# Designing a minibinder for a Glaciecola YraN family protein

A protein surface that mixes charged and oily groups poses a chemical problem: a partner must shield the nonpolar parts from water without burying charges it cannot satisfy. The target here, a YraN family protein from an unclassified Glaciecola, presents such a mixture across a helix and nearby loops. The binder has 69 residues, and each round tests one or two swaps on the best design so far. Nothing was measured in the lab, and all structures and binding effects come from a model.

Target sequence: MLSNQYLASNRGYTAEQKAKSYLEQHSLVFIEQNFKSKVSEIDLIMRDQEQLVFVEVKFRKNASHGSAAEQFTKSKRNKLEKAIYYYLLKNKLNAFHTSFRIDVVAIDAEKVNWIKNV

Starting binder: MSPEYKALLRQLMASKDFDEDKEIVFKAIKEMSKDFPVKLTDEEIAELVEDMPESLIAMFKRLAEIDLQ

## Round 1: L56->A

L56->A shortens a leucine in binder helix 4. The starting design has no reliable placement on the target, so the leucine has no known partners. Computed binding goes down. The variant is also unplaced, leaving no contacts to explain the drop.

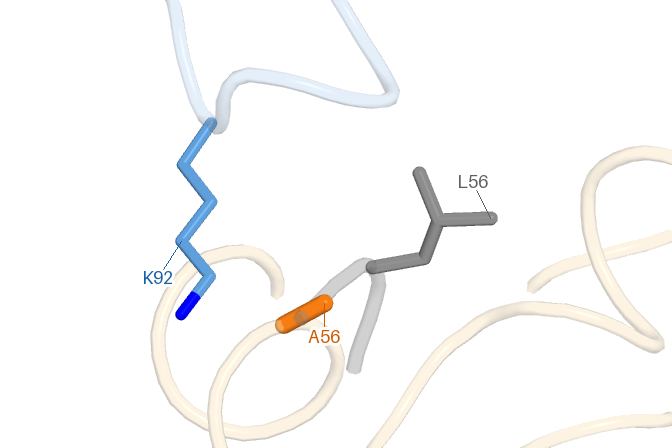
L56->A near target K92, with the old side chain gray, the new one orange and target residues blue. Each close-up shows one of several predicted models, with close polar atoms joined by dashes; the text follows the consensus of the predictions, so the two can differ.

## Round 2: F36->K and P37->F

F36->K and P37->F alter neighboring binder loop residues, neither with assignable contacts. The predicted effect is negative. The pose stays uncertain, and the two swaps cannot be judged separately.

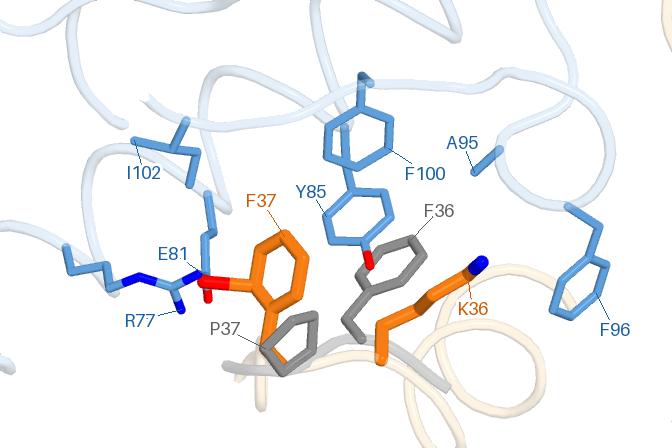
F36->K and P37->F, with target residues including E81, Y85 and F96.

## Round 3: R62->K and L63->V

In helix 4 of the still unplaced binder, R62->K keeps a positive charge and L63->V shrinks a nonpolar side chain. The variant is a poorer predicted binder. Again no dependable interface emerges to say why.

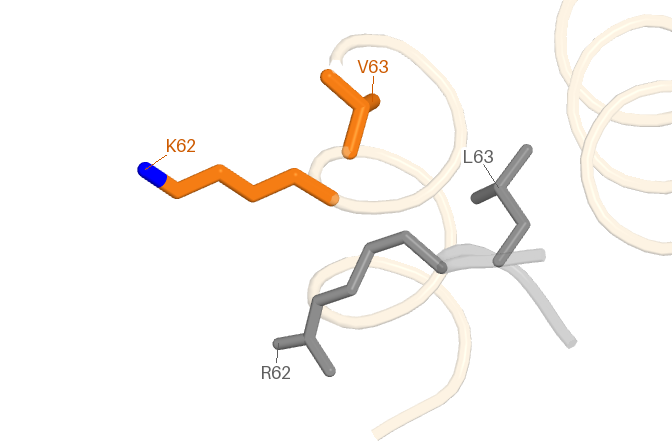
R62->K and L63->V, with no target residue near enough to draw.

## Round 4: M52->Q

M52->Q puts an amide in the binder loop before helix 4, replacing a methionine with no assignable contacts. Computed binding goes up sharply, and the swap is kept. The binder now takes a definite pose, with Q52 against target F96. One contact hardly explains so much; a polar residue may also suit this loop better.

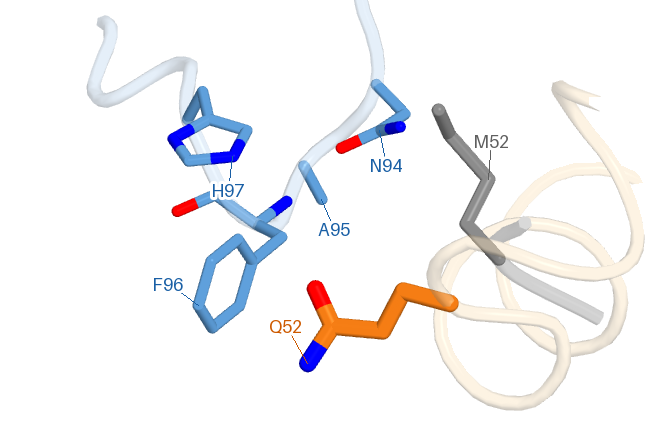
M52->Q beside target N94, A95, F96 and H97.

## Round 5: D51->N and L63->W

D51->N neutralizes a helix 3 residue that hydrogen-bonds to target N94, while L63->W enlarges one resting against target K82 and Y85. Predicted binding is greatly reduced. The pose becomes uncertain, perhaps because tryptophan crowds the target helix, though the lost charge could also matter.

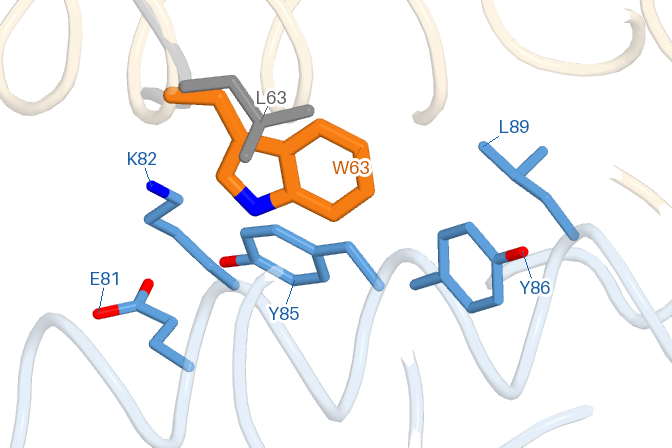
L63->W overlaid on the earlier pose, near target K82, Y85 and Y86.

## Round 6: M59->T

M59->T replaces a helix 4 methionine lying against target Y85 and L89. This is predicted to diminish binding severely. The binder loses its defined placement, probably because short, polar threonine cannot cover this oily patch.

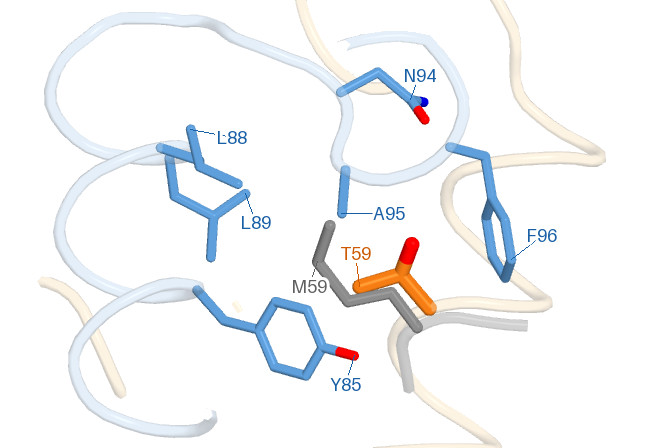
M59->T among target Y85, L88, L89 and F96.

## Round 7: L48->E

L48->E puts an acid in binder helix 3, where leucine contacts target K92. The predicted effect is strongly negative, and no reliable pose remains. A salt bridge might have seemed plausible, but lysine also has a long hydrocarbon stem, which leucine may suit better. Leucine may support the binder's fold as well.

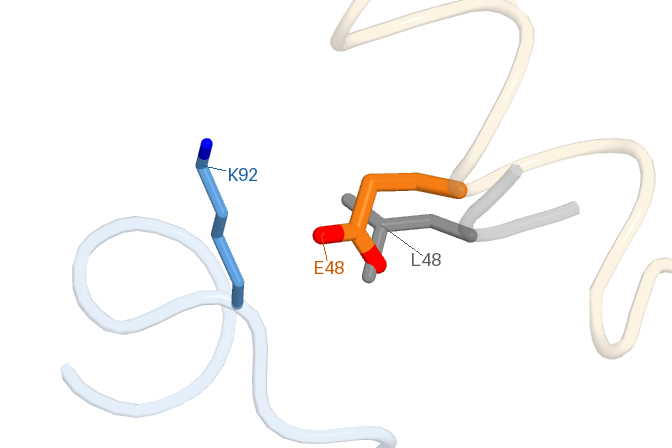
L48->E next to target K92.

## Round 8: I66->M

I66->M changes a residue late in helix 4 that meets target N78, E81 and K82. Computed binding goes down. Methionine keeps N78 and K82 but loses E81, suggesting that branched isoleucine fills the space better.

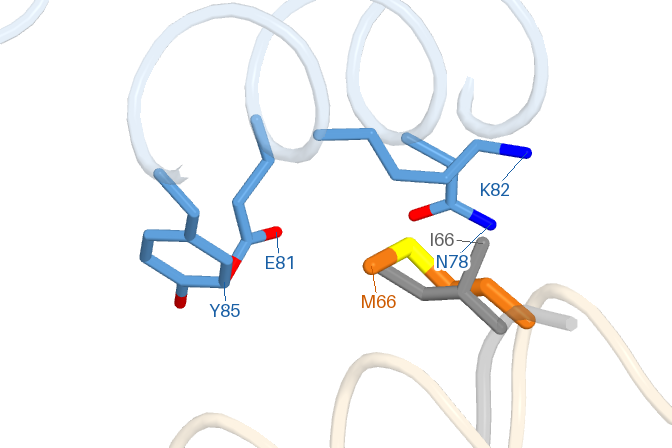
I66->M with target N78, E81, K82 and Y85.

## Round 9: I29->L and L63->Y

I29->L alters a helix 2 residue that grazes target L89, and L63->Y replaces the leucine against target K82 and Y85. The result is a much poorer predicted binder with no settled pose. Both variants with an aromatic at binder position 63 fare badly, hinting at limited room, but each carries a second swap.

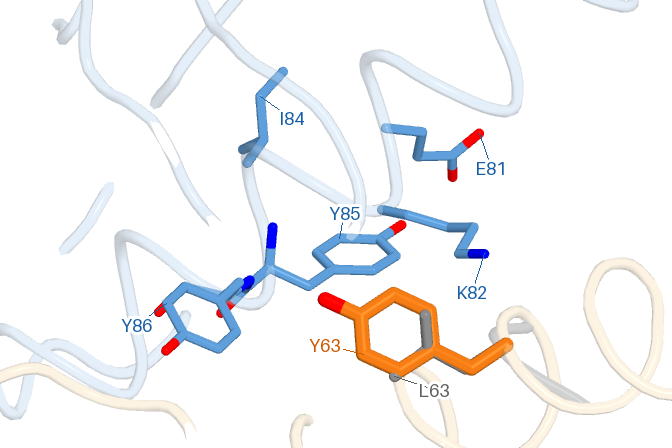
L63->Y overlaid on the earlier pose, near target K82, I84, Y85 and Y86.

## Round 10: S55->V

S55->V changes a helix 4 serine that lightly brushes target A95 and F96. Predicted binding is essentially unchanged, so serine stays. Valine only skims A95, while binder E44 gains contact with target K92. The extra nonpolar bulk apparently finds little to cover.

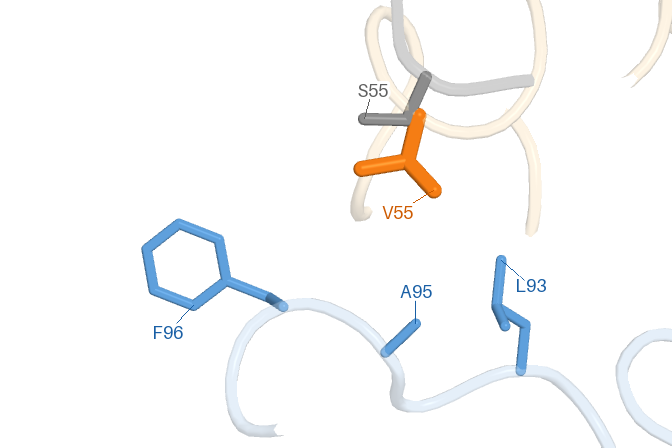
S55->V near target L93, A95 and F96.

## Round 11: M32->F and L40->I

M32->F replaces a helix 2 methionine against target Y86 and L89, and L40->I reshapes a loop residue touching target K92. Predicted binding is improved, and both swaps carry forward. F32 adds Y85 to the methionine's partners, and I40 moves to L89. Binder P37 loses target K90, and binder F60 loses L89. Better coverage of the tyrosines and leucine may outweigh those losses, though neither swap can take the credit alone.

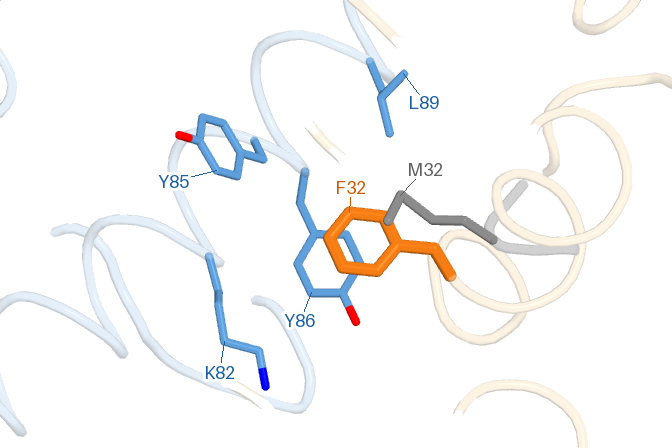
M32->F facing target K82, Y85, Y86 and L89.

## Round 12: L56->F

L56->F enlarges a helix 4 leucine in marginal contact with target L89. The predicted effect is negative. The ring only grazes L89 and N94. Binder Q52 gains a hydrogen bond to target H97, but binder M59 loses L89. With alanine also poorer, leucine may be the size that best supports its neighbors.

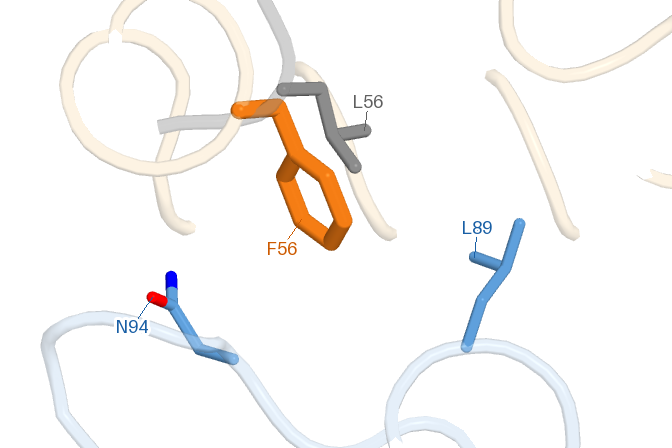
L56->F near target L89 and N94.

## Round 13: V38->D

V38->D introduces an acid at a binder loop position with no lasting target contact. The variant is a better predicted binder and becomes the best design so far. D38 makes a backbone hydrogen bond to target Y86. Aspartate may favor a helpful loop shape, and its charge may suit the lysine-rich surface.

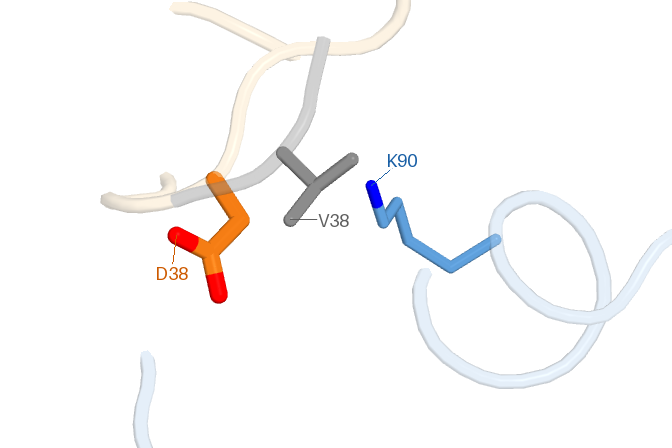
V38->D beside target K90.

## Round 14: F36->I

F36->I removes a ring from the binder loop, where it nestles against target S37, A83 and Y86. Computed binding goes down steeply. Isoleucine touches Y86 and K90 instead, binder F32 trades target K82 for Y85, and binder K34 and D35 lose their backbone hydrogen bonds to target K38. The ring likely anchors this whole stretch.

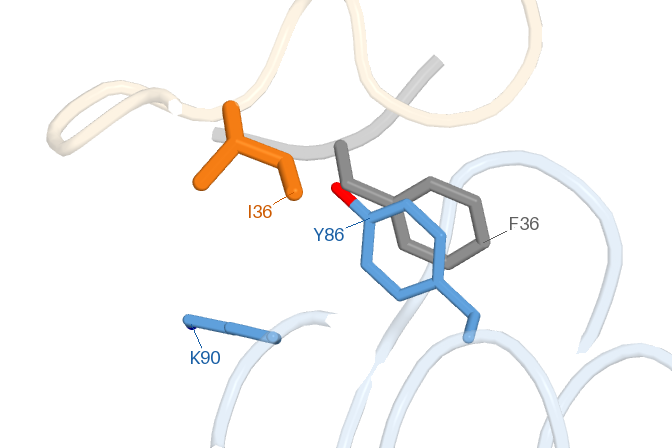
F36->I with target Y86 and K90, the old binder overlaid on the new pose.

## Round 15: S55->A

S55->A removes the hydroxyl from a serine that now hydrogen-bonds to target N94 and contacts F96. Predicted binding is about the same, and serine is retained. Alanine keeps F96 without the hydrogen bond, which therefore seems dispensable. Elsewhere, binder D38 gains target K90, and binder K34 loses its bond to target K38.

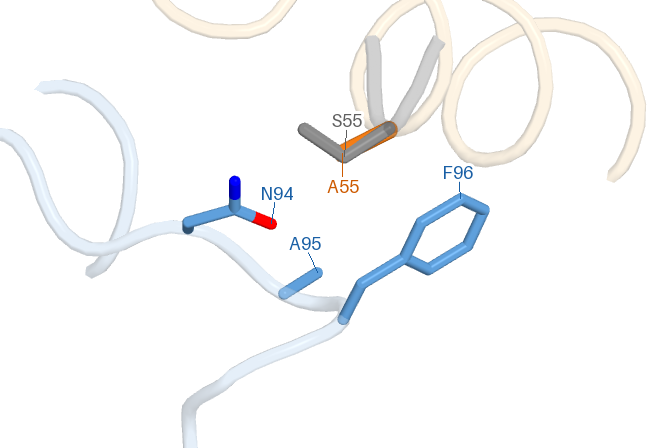
S55->A beside target N94, A95 and F96.

## Round 16: K39->E and S55->T

K39->E reverses the charge of a binder loop residue that brushes target Y86. S55->T adds a methyl to the serine meeting target N94 and F96. The pair is predicted to diminish binding markedly. E39 has no persistent contact, T55 keeps only F96, and binder F32 gains target Y85. Since valine and alanine were tolerated at position 55, the charge reversal is the likelier cause, but it is not tested alone.

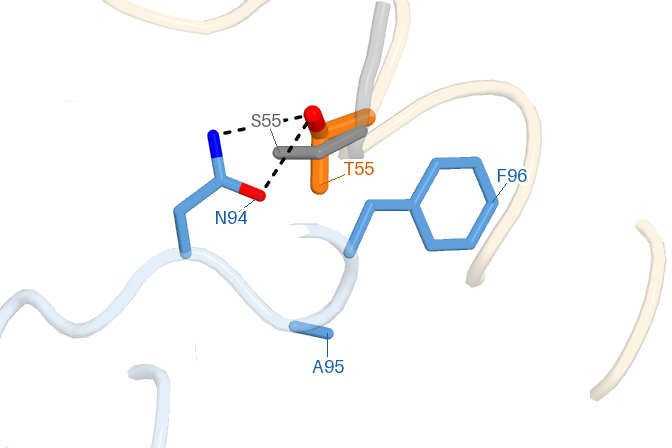
S55->T with target N94, A95 and F96.

## Round 17: D38->I

D38->I replaces the binder aspartate whose backbone bonds to target Y86. Predicted binding is reduced. Isoleucine finds no steady partner, and binder F32, D35 and I40 lose target K82, K38 and Y86, respectively. Like the original valine, this branched, oily residue may hold the loop in a less useful shape.

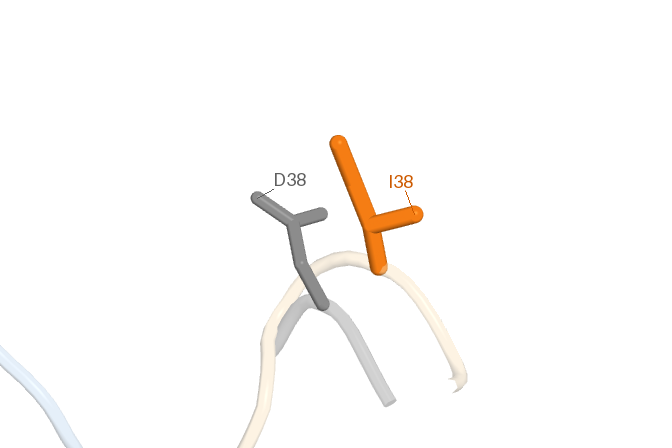
D38->I, the old binder overlaid on the new pose, with no target residue near enough to draw.

## Round 18: M1->F and D38->R

M1->F changes the binder's first residue, which grazes target K82, while D38->R reverses the charge at the position bonded to target Y86. The predicted effect is strongly negative. Yet F1 contacts target V39 and K82, and R38 keeps the Y86 bond, forms a salt bridge with target E32 and touches target F35 and K90. Binder K34 loses its bond to target K38, and binder R62 leaves the like-charged target R77. These contacts do not explain the drop. Added positive charge near target lysines could contribute, but the swaps are not separated.

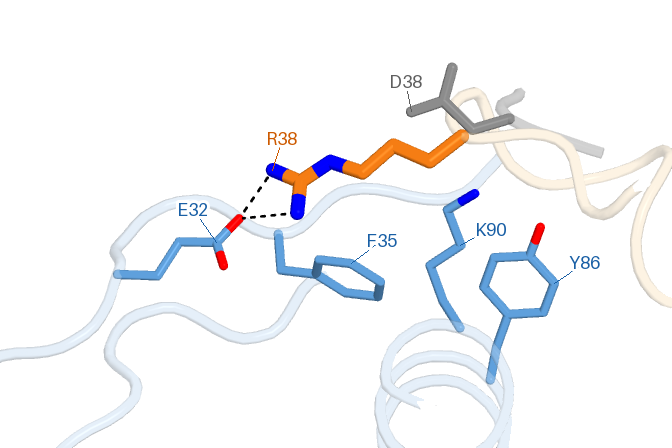
D38->R among target E32, F35, Y86 and K90.

## The final design

The best design overall comes from round 13 and carries M32->F, V38->D, L40->I and M52->Q. It is a far better predicted binder than the start, with a confidently modelled interface.

Final binder: MSPEYKALLRQLMASKDFDEDKEIVFKAIKEFSKDFPDKITDEEIAELVEDQPESLIAMFKRLAEIDLQ

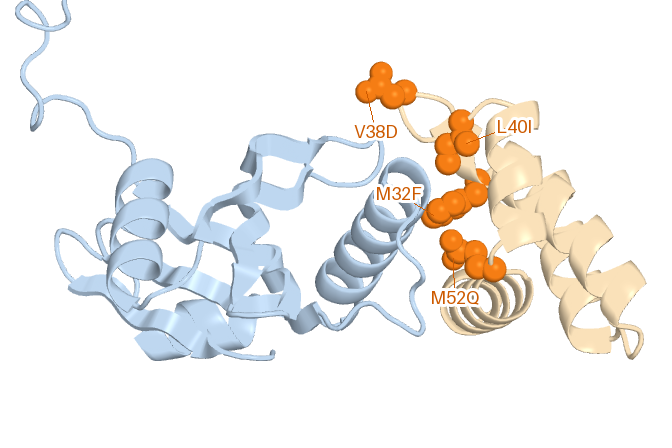
The final complex, with the target pale blue, the binder pale orange and side chains that differ from the start as orange spheres.

## What this target wants

The predictions favor nonpolar coverage of target Y85, Y86 and L89, supplied by binder F32, I40, M59, F60 and L63. They favor an aromatic ring at binder position 36, long methionine at 59 and branched isoleucine at 66. Leucine is preferred at 48, against the target's K92, and at 56.

Polar residues do best at two binder loop positions: glutamine at 52 and aspartate at 38. The modelled interface also has backbone hydrogen bonds from binder K34 and D35 to target K38, and salt bridges from binder R62 and D67 to target E81 and K82, though their individual worth is untested. Binder position 55 tolerates serine, alanine or valine.

The predictions argue against a charge at binder position 48, a short polar residue at 59, losing the ring at 36, and branched nonpolar residues at 38. On the weaker evidence of paired swaps, they also disfavor aromatics at 63, arginine at 38 and glutamate at 39.